The binder covers a surface of a HIT domain-containing protein made up of a helix near the start of the chain, a hydrophobic patch, and polar loops beside a pair of histidines. The binder is a 64-residue minibinder with three helices.

Target sequence: MSDEVAAAKEAAQAYKSSDGDGAGPATVFDKILSGEWSSNKVHEDDLALAFRDISPQAPVHVIVIPKHRDGLTKLSNAREDQKDILGHLMYVAQMVGKKECPEGFRIVINDGEHGAQSVYHLHIHVLGGRQMGWPPG

Starting binder: GKMTRRERFLKWAFELAKEFPDTMSEEEAIKVFEKRLKEYTDNPEMRTQILFAFKHFLEELKSQ

Here is the predicted structure of the unmutated complex.
């Protein structure tokens, strides 16, 4: 009873990331990458994983992440030598968007608190399957 | 002492999980949890994190 309450509490609280030196504490995405937590995967290659958001904000809502965080807790931590992985993530995002959303899609990357970022492992949202509103936010 | 809003939510989440391992499907439990979670936070990314954790917790309960 108390152990189960502690586990639920820890689970709900463990997903706040810190803005450490780029390594940061484990996030939900680390658990999904390791396979410890299940996900509905859409695409996987050596560099990236794409999976469906469990709380979709559109009929199509896919999250694209790098498999190796490499300091990419947020987009604004990118180094110049990381352009290849950023390009690859964008390539995967458009491939998913084109396949799943033939009438169009939106790609979103949230950065920092005012960007509404809550998981500090770089991730790209692919949203579609309906008319997207404008302006964003 | 009053419980914080977070503590009240976590207590409710625990009671939900206790009731559902044998009486609802995982998908049904996740939907019930998500509905209440929307009352707790407006932030969809936060909800995603918490829901993946809750899903895992339910799967652990069923495997035992």
């Amino acid at each position: 009873m108390s152990d189960e309450v502690a586990a639920a509490k820890e689970a709900a609280q463990a997903y706040k990331s810190s803005d450490g030196d780029g390594a940061g504490p484990a996030t939900v995405f680390d658990k999904i990458l390791s396979g410890e937590w299940s996900s509905n995967k859409v695409h996987e290659d050596d560099l990236a994983l794409a999976f469906r958001d469990i709380s979709p904000q559109a009929p199509v809502h896919v999250i694209v992440i790098p498999k190796h965080r490499d300091g990419l807790t947020k987009l604004s931590n990118a180094r110049e030598d990381q352009k290849d992985i950023l390009g690859h993530l964008m390539y995967v995002a458009q491939m998913v968007g084109k396949k799943e959303c033939p009438e169009g899609f939106r790609i979103v990357i949230n950065d920092g608190e005012h960007g509404a970022q809550s998981v500090y492992h770089l991730h790209i949202h692919v949203l579609g399957g309906r008319q997207m509103g404008w302006p964003p936010g | 002492g009053k419980m914080t809003r977070r503590e009240r939510f976590l207590k409710w989440a625990f009671e939900l999980a206790k009731e559902f391992p044998d009486t609802m499907s995982e998908e049904e439990a996740i939907k019930v949890f998500e509905k209440r979670l929307k009352e707790y936070t407006d932030n969809p990314e936060m909800r995603t994190q918490i829901l993946f954790a809750f899903k895992h917790f339910l799967e652990e309960l069923k495997s035992q």

All structures and binding outcomes here are computed predictions, and none has been measured. Each trial makes replacements in the reference, the best binder so far.

Problem: Trial 1 changes L to I at position 10, where the leucine in helix 1 rests against target K9. What verdict would you give it?

Solution: Neutral; predicted binding is flat, and the reference stays. The binder shifts and isoleucine finds no lasting partner, suggesting that the K9 contact contributes little.

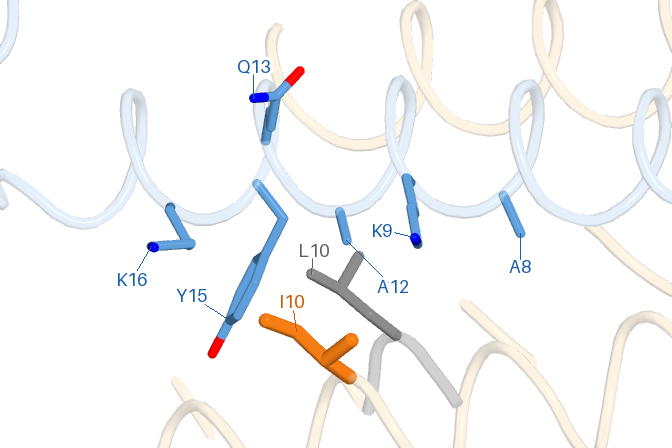
L to I at position 10 near target K9, A12 and Y15, with the old side chain gray, the new one orange and target residues blue. Here and below, any dashes link polar atoms that lie close in one sampled model; the text follows the consensus of the predictions, so the two can differ.

Problem: Trial 2 changes Q to E at position 49 in helix 3. The glutamine touches target Y15, V28 and V119 and hydrogen-bonds to the S118 backbone. What's the likely effect?

Solution: A predicted gain in binding, making this the reference. Glutamate keeps only the valine contacts, while a shifted pose brings binder R6 and L10 against target Y15. That repositioning may explain the gain.

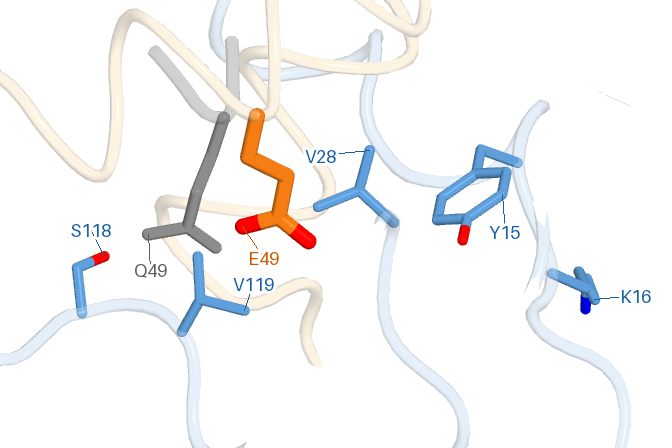
Q to E at position 49, with target Y15, V28, S118 and V119.

Problem: Trial 3 changes R to Q at position 6, which touches target Y15, and E to D at position 49, which touches target V28 and V119. Does affinity improve?

Solution: No, predicted affinity falls sharply. Both new residues touch target Y15, aspartate with a hydrogen bond, but the V119 contact disappears. Aspartate may be too short, though losing the arginine could also matter.

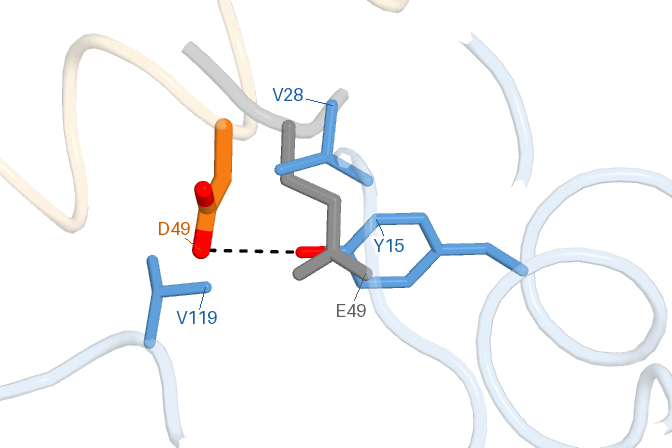
E to D at position 49, with target Y15, V28 and V119.

Problem: Trial 4 changes R to Q at position 47, a helix 3 residue that grazes target S55 and Q57. Would this raise or lower binding?

Solution: Lower it, the prediction says. Glutamine grazes the same residues, so the contacts do not explain the loss.

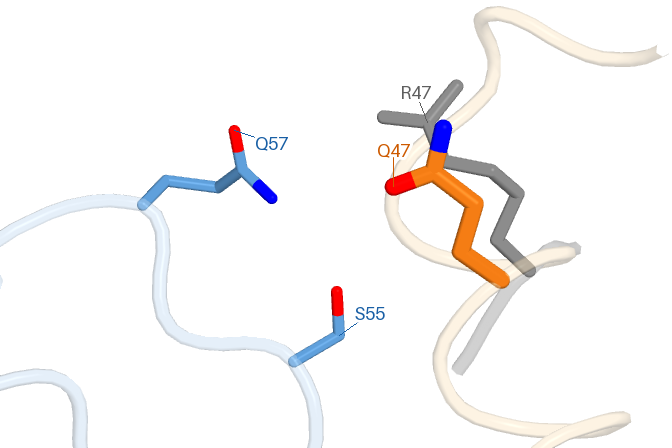
R to Q at position 47, with target S55 and Q57.

Problem: Trial 5 changes F to T at position 9, which has no stable target contact, and L to M at position 51, which leans on target I54. What is your verdict?

Solution: Unfavourable; computed binding goes down. Methionine still meets target I54, and threonine has no steady partner. A more flexible contact or poorer packing within the binder could be responsible.

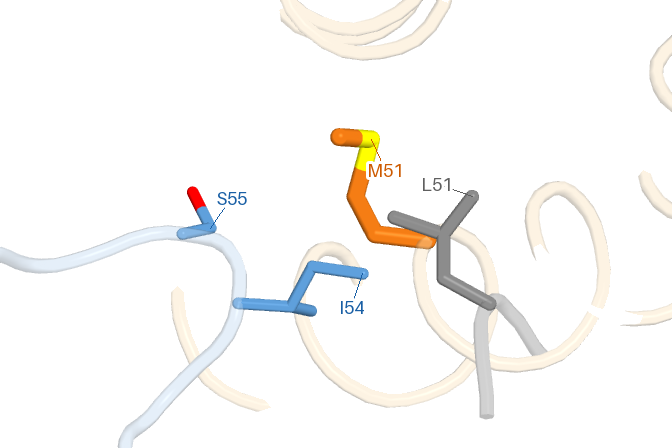
L to M at position 51, with target I54 and S55.

Problem: Trial 6 changes K to N at position 11, which has no regular target partner, and T to H at position 48, which hydrogen-bonds to target D53. What effect is likely?

Solution: A large predicted loss, with no reliable placement of the binder. Histidine may be too bulky for the threonine's site, though neither replacement is tested alone.

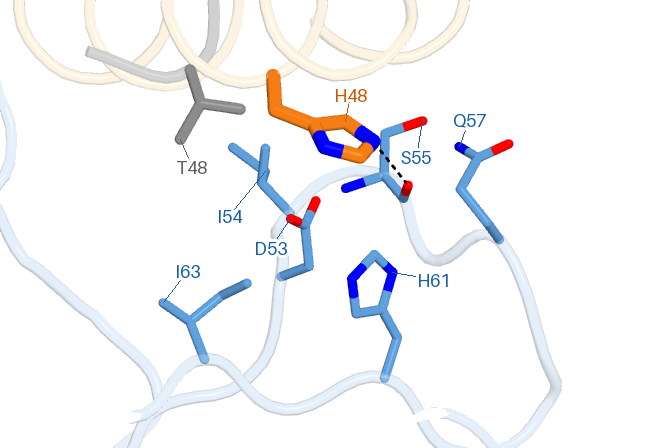
T to H at position 48, with target D53, I54 and I63.

Problem: Trial 7 changes M to L at position 3, a loop residue without lasting target contact. Is this a gain-of-affinity replacement?

Solution: No, predicted affinity is about the same, and methionine stays. Leucine reaches target A8, apparently too small a contact to matter.

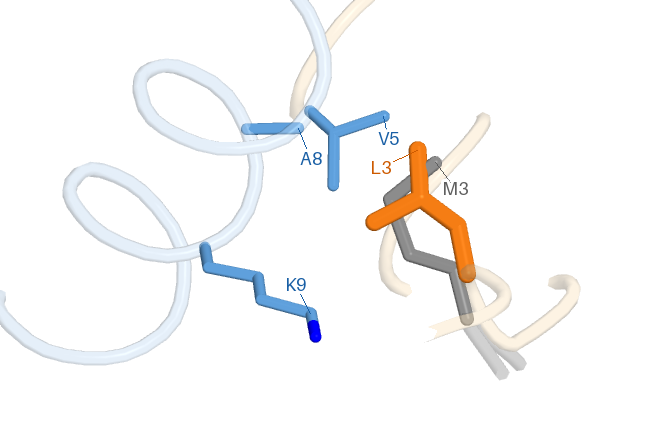
M to L at position 3 near target V5, A8 and K9, with the old binder laid onto the new pose.

Problem: Trial 8 changes E to A at position 45 and F to G at position 52. The glutamate hydrogen-bonds to target N110, H123, H125 and the backbone of S118 and V119. The phenylalanine nestles among target V28, I32, W37, S39, F51 and I54. Would binding rise or fall?

Solution: Predicted binding falls steeply, and no dependable pose emerges. Stripping out both a hydrogen-bonding carboxylate and a hydrophobic ring probably unmoors helix 3, but their separate shares are unknown.

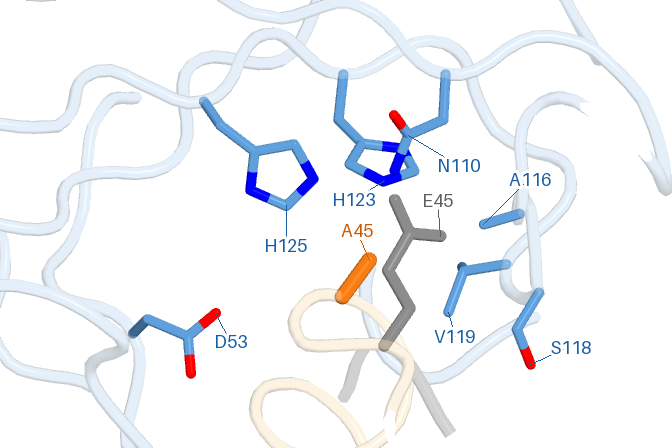
E to A at position 45 near target N110, H123 and H125, with the variant laid onto the earlier pose.

Problem: Trial 9 changes L to Y at position 10, E to D at position 34 and K to R at position 38. The leucine touches target A12 and Y15, the glutamate hydrogen-bonds to target S55, and the lysine has no steady partner. How would you judge the set?

Solution: Favourable; modelled binding goes up, and all three join the reference. Tyrosine lies against target A11 and A12, binder D34 and R38 in helix 2 both hydrogen-bond to target S55, and binder R6 bonds to target S118. The added bonds may outweigh some packing lost elsewhere, but no single replacement can be credited.

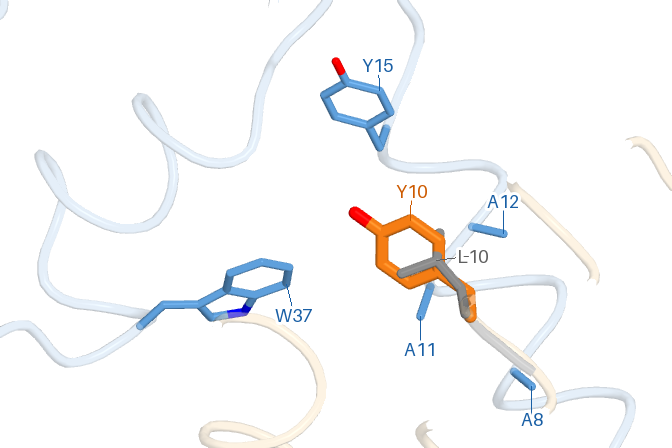
L to Y at position 10 near target A11, A12 and Y15, with the old binder laid onto the new pose.

Problem: Trial 10 changes P to A at position 44, which touches target Q57, and E to Q at position 59, which hydrogen-bonds to target S38. What's the likely effect?

Solution: A computed gain in binding, and both are carried forward. Both contacts persist, and binder E45 regains packing against target H125. Removing a negative charge or relaxing the start of helix 3 might help.

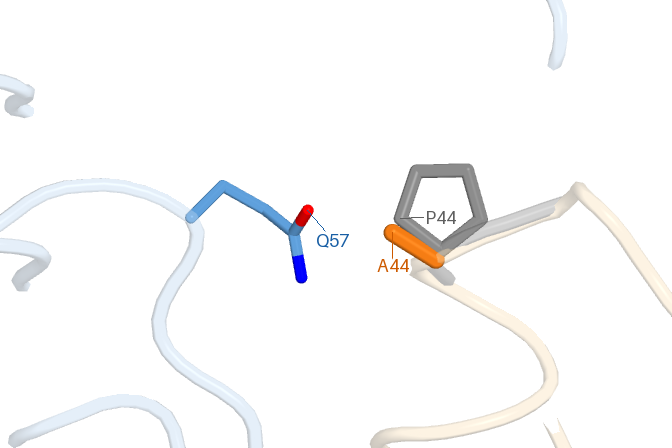
P to A at position 44, with target Q57.

Problem: Trial 11 changes T to I at position 48, the hydrogen-bond partner of target D53. Does this increase affinity?

Solution: No, it greatly reduces predicted affinity. Isoleucine loses target D53 and only brushes V28, I54 and S118. It branches like threonine but is larger and lacks the hydroxyl, suggesting that this site needs a small hydrogen-bond donor.

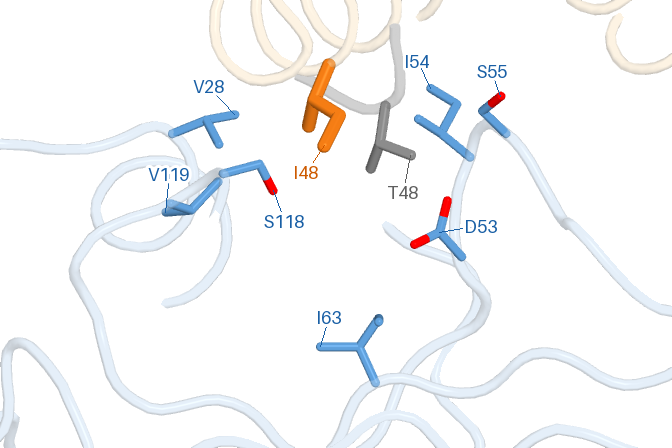
T to I at position 48, with target V28, D53, I54 and S118.

Problem: Trial 12 changes R to Q at position 47 in the updated reference, where arginine still skims target S55 and Q57. Would this raise or lower binding?

Solution: Neither; predicted binding holds, and arginine stays. Glutamine hydrogen-bonds to target Q57, perhaps offset by binder E45 losing its bond to target H125 and some packing.

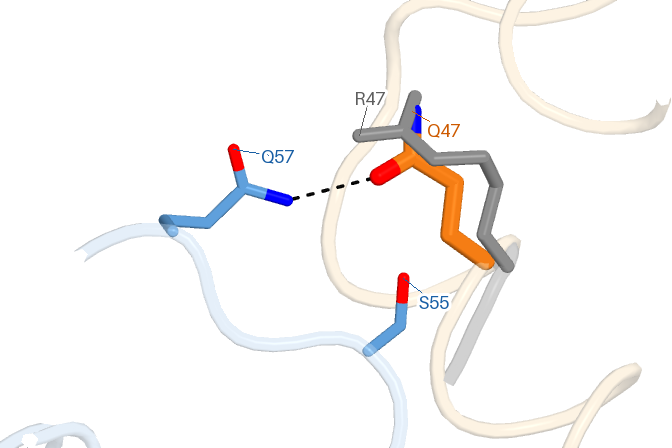
R to Q at position 47, beside target S55 and Q57.

Problem: Trial 13 changes G to Q at position 1, Y to W at position 10 and Q to Y at position 59. The glycine grazes target K9, the tyrosine covers target A11, A12 and Y15, and the glutamine bonds to target S38. What verdict would you give?

Solution: Strongly unfavourable; predicted binding drops far. The pose moves, tryptophan only brushes target Y15, and the other two lack steady contacts. An oversized ring or the lost S38 bond could contribute.

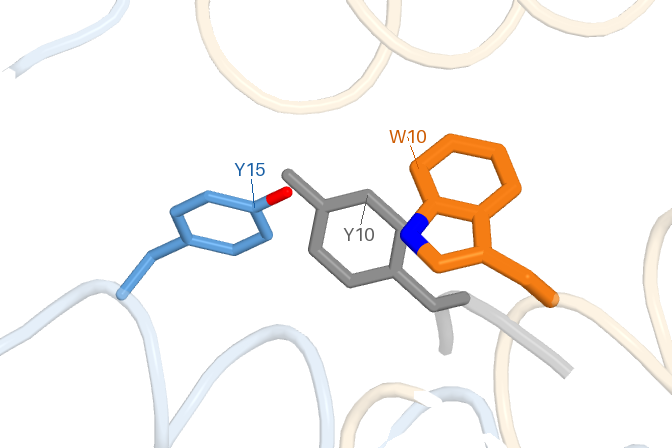
Y to W at position 10 near target Y15, with the old binder laid onto the new pose.

Problem: Trial 14 changes Y to R at position 10, E to Y at position 15 and N to V at position 43. The tyrosine covers target A11, A12 and Y15, the glutamate skims target A7, and the asparagine hydrogen-bonds to the target A116 backbone. What effect do you expect?

Solution: A large loss in modelled binding. The binder shifts, arginine lands near target K31, the new tyrosine grazes target E4, and valine hardly reaches target K16 and S118. Repulsion between positive charges and the missing backbone bond are plausible causes.

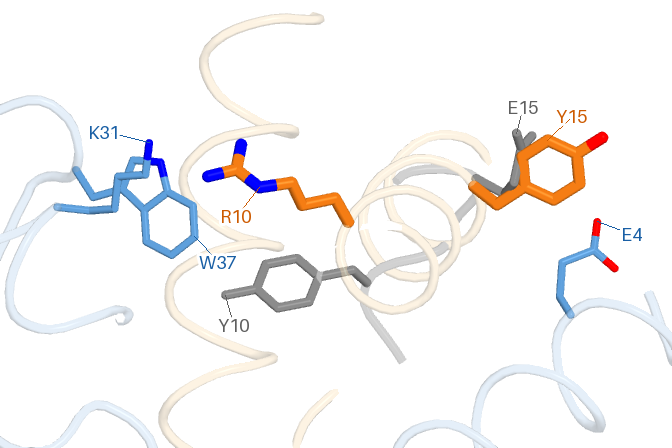
Y to R at position 10 and E to Y at position 15 near target E4, K31 and W37, with the old binder laid onto the new pose.

Problem: Trial 15 changes S to T at position 25, a loop residue without a steady target partner, and R to Q at position 47, at the fringe of target S55 and Q57. Is affinity gained?

Solution: No, computed affinity is essentially unchanged, and neither is kept. Glutamine again bonds to target Q57 while binder E45 loses contacts, possibly an even trade.

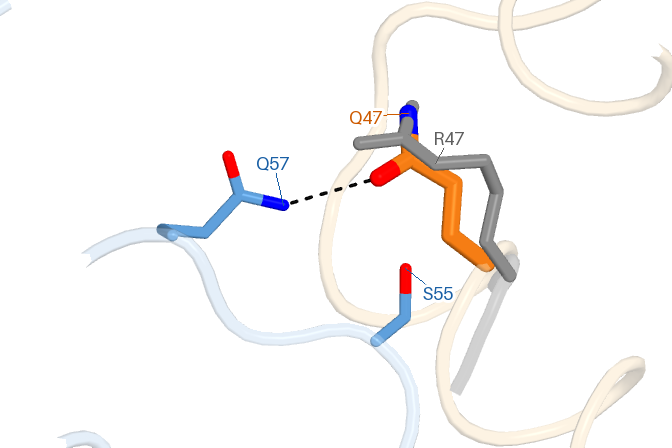
R to Q at position 47, near target S55 and Q57.

Problem: Trial 16 changes F to Y at position 57, a helix 3 residue just within reach of target A11. Would binding rise or fall?

Solution: Neither is predicted, so the reference stands. Tyrosine makes no lasting contact, so its hydroxyl probably adds nothing to the interface.

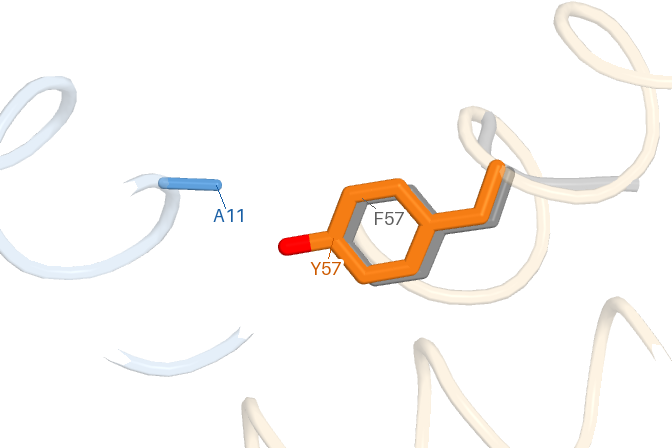
F to Y at position 57, with target A11.

Problem: Trial 17 changes I to V at position 30, where helix 2 meets target I54. What is your verdict?

Solution: Neutral; predicted binding is flat, and isoleucine stays. Valine seems large enough to maintain the contact, although binder K55 loses its bond to target S38.

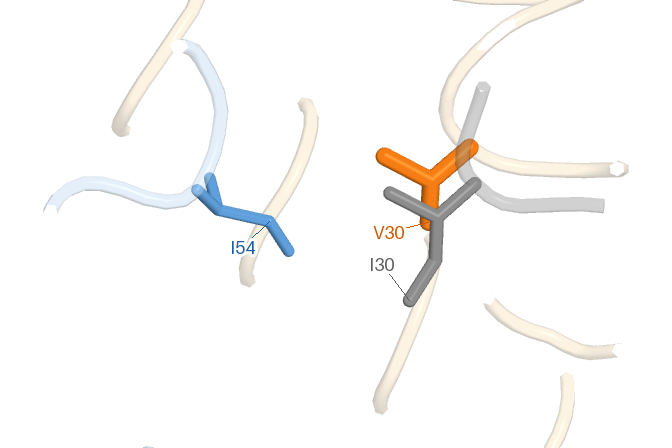
I to V at position 30, with target I54.

The best design is the reference from trial 10, combining the replacements of trials 2, 9 and 10. It is predicted to bind far better than the start, with a confidently modelled interface.

Final binder: GKMTRRERFYKWAFELAKEFPDTMSEEEAIKVFDKRLREYTDNAEMRTEILFAFKHFLQELKSQ

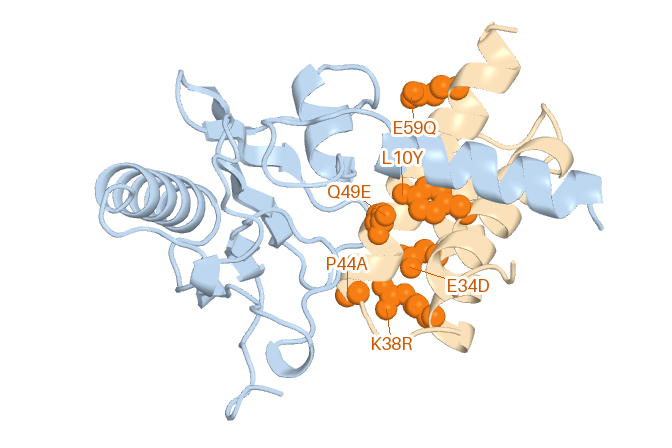
The final complex, with the target pale blue, the binder pale orange and side chains that differ from the start as orange spheres.

The predictions favour a binder anchored by helix 3: glutamate at 45 for target N110, H123 and H125, threonine at 48 for target D53, and phenylalanine at 52 for the hydrophobic patch around target W37. At 49 they prefer glutamate to glutamine, the only gain traced to a single replacement.

Around this core, they favour aliphatic side chains at 30 and 51 against target I54, and hydrogen-bonding ones at 34 and 38 for target S55, at 43 for target A116, and at 59 for target S38. Tyrosine at 10 and alanine at 44 also fit, though most of these preferences rest on grouped replacements. The predictions argue against bulky or nonpolar residues at 48 and against trimming 45 and 52 together. Less certainly, they disfavour aspartate at 49 and tryptophan or arginine at 10.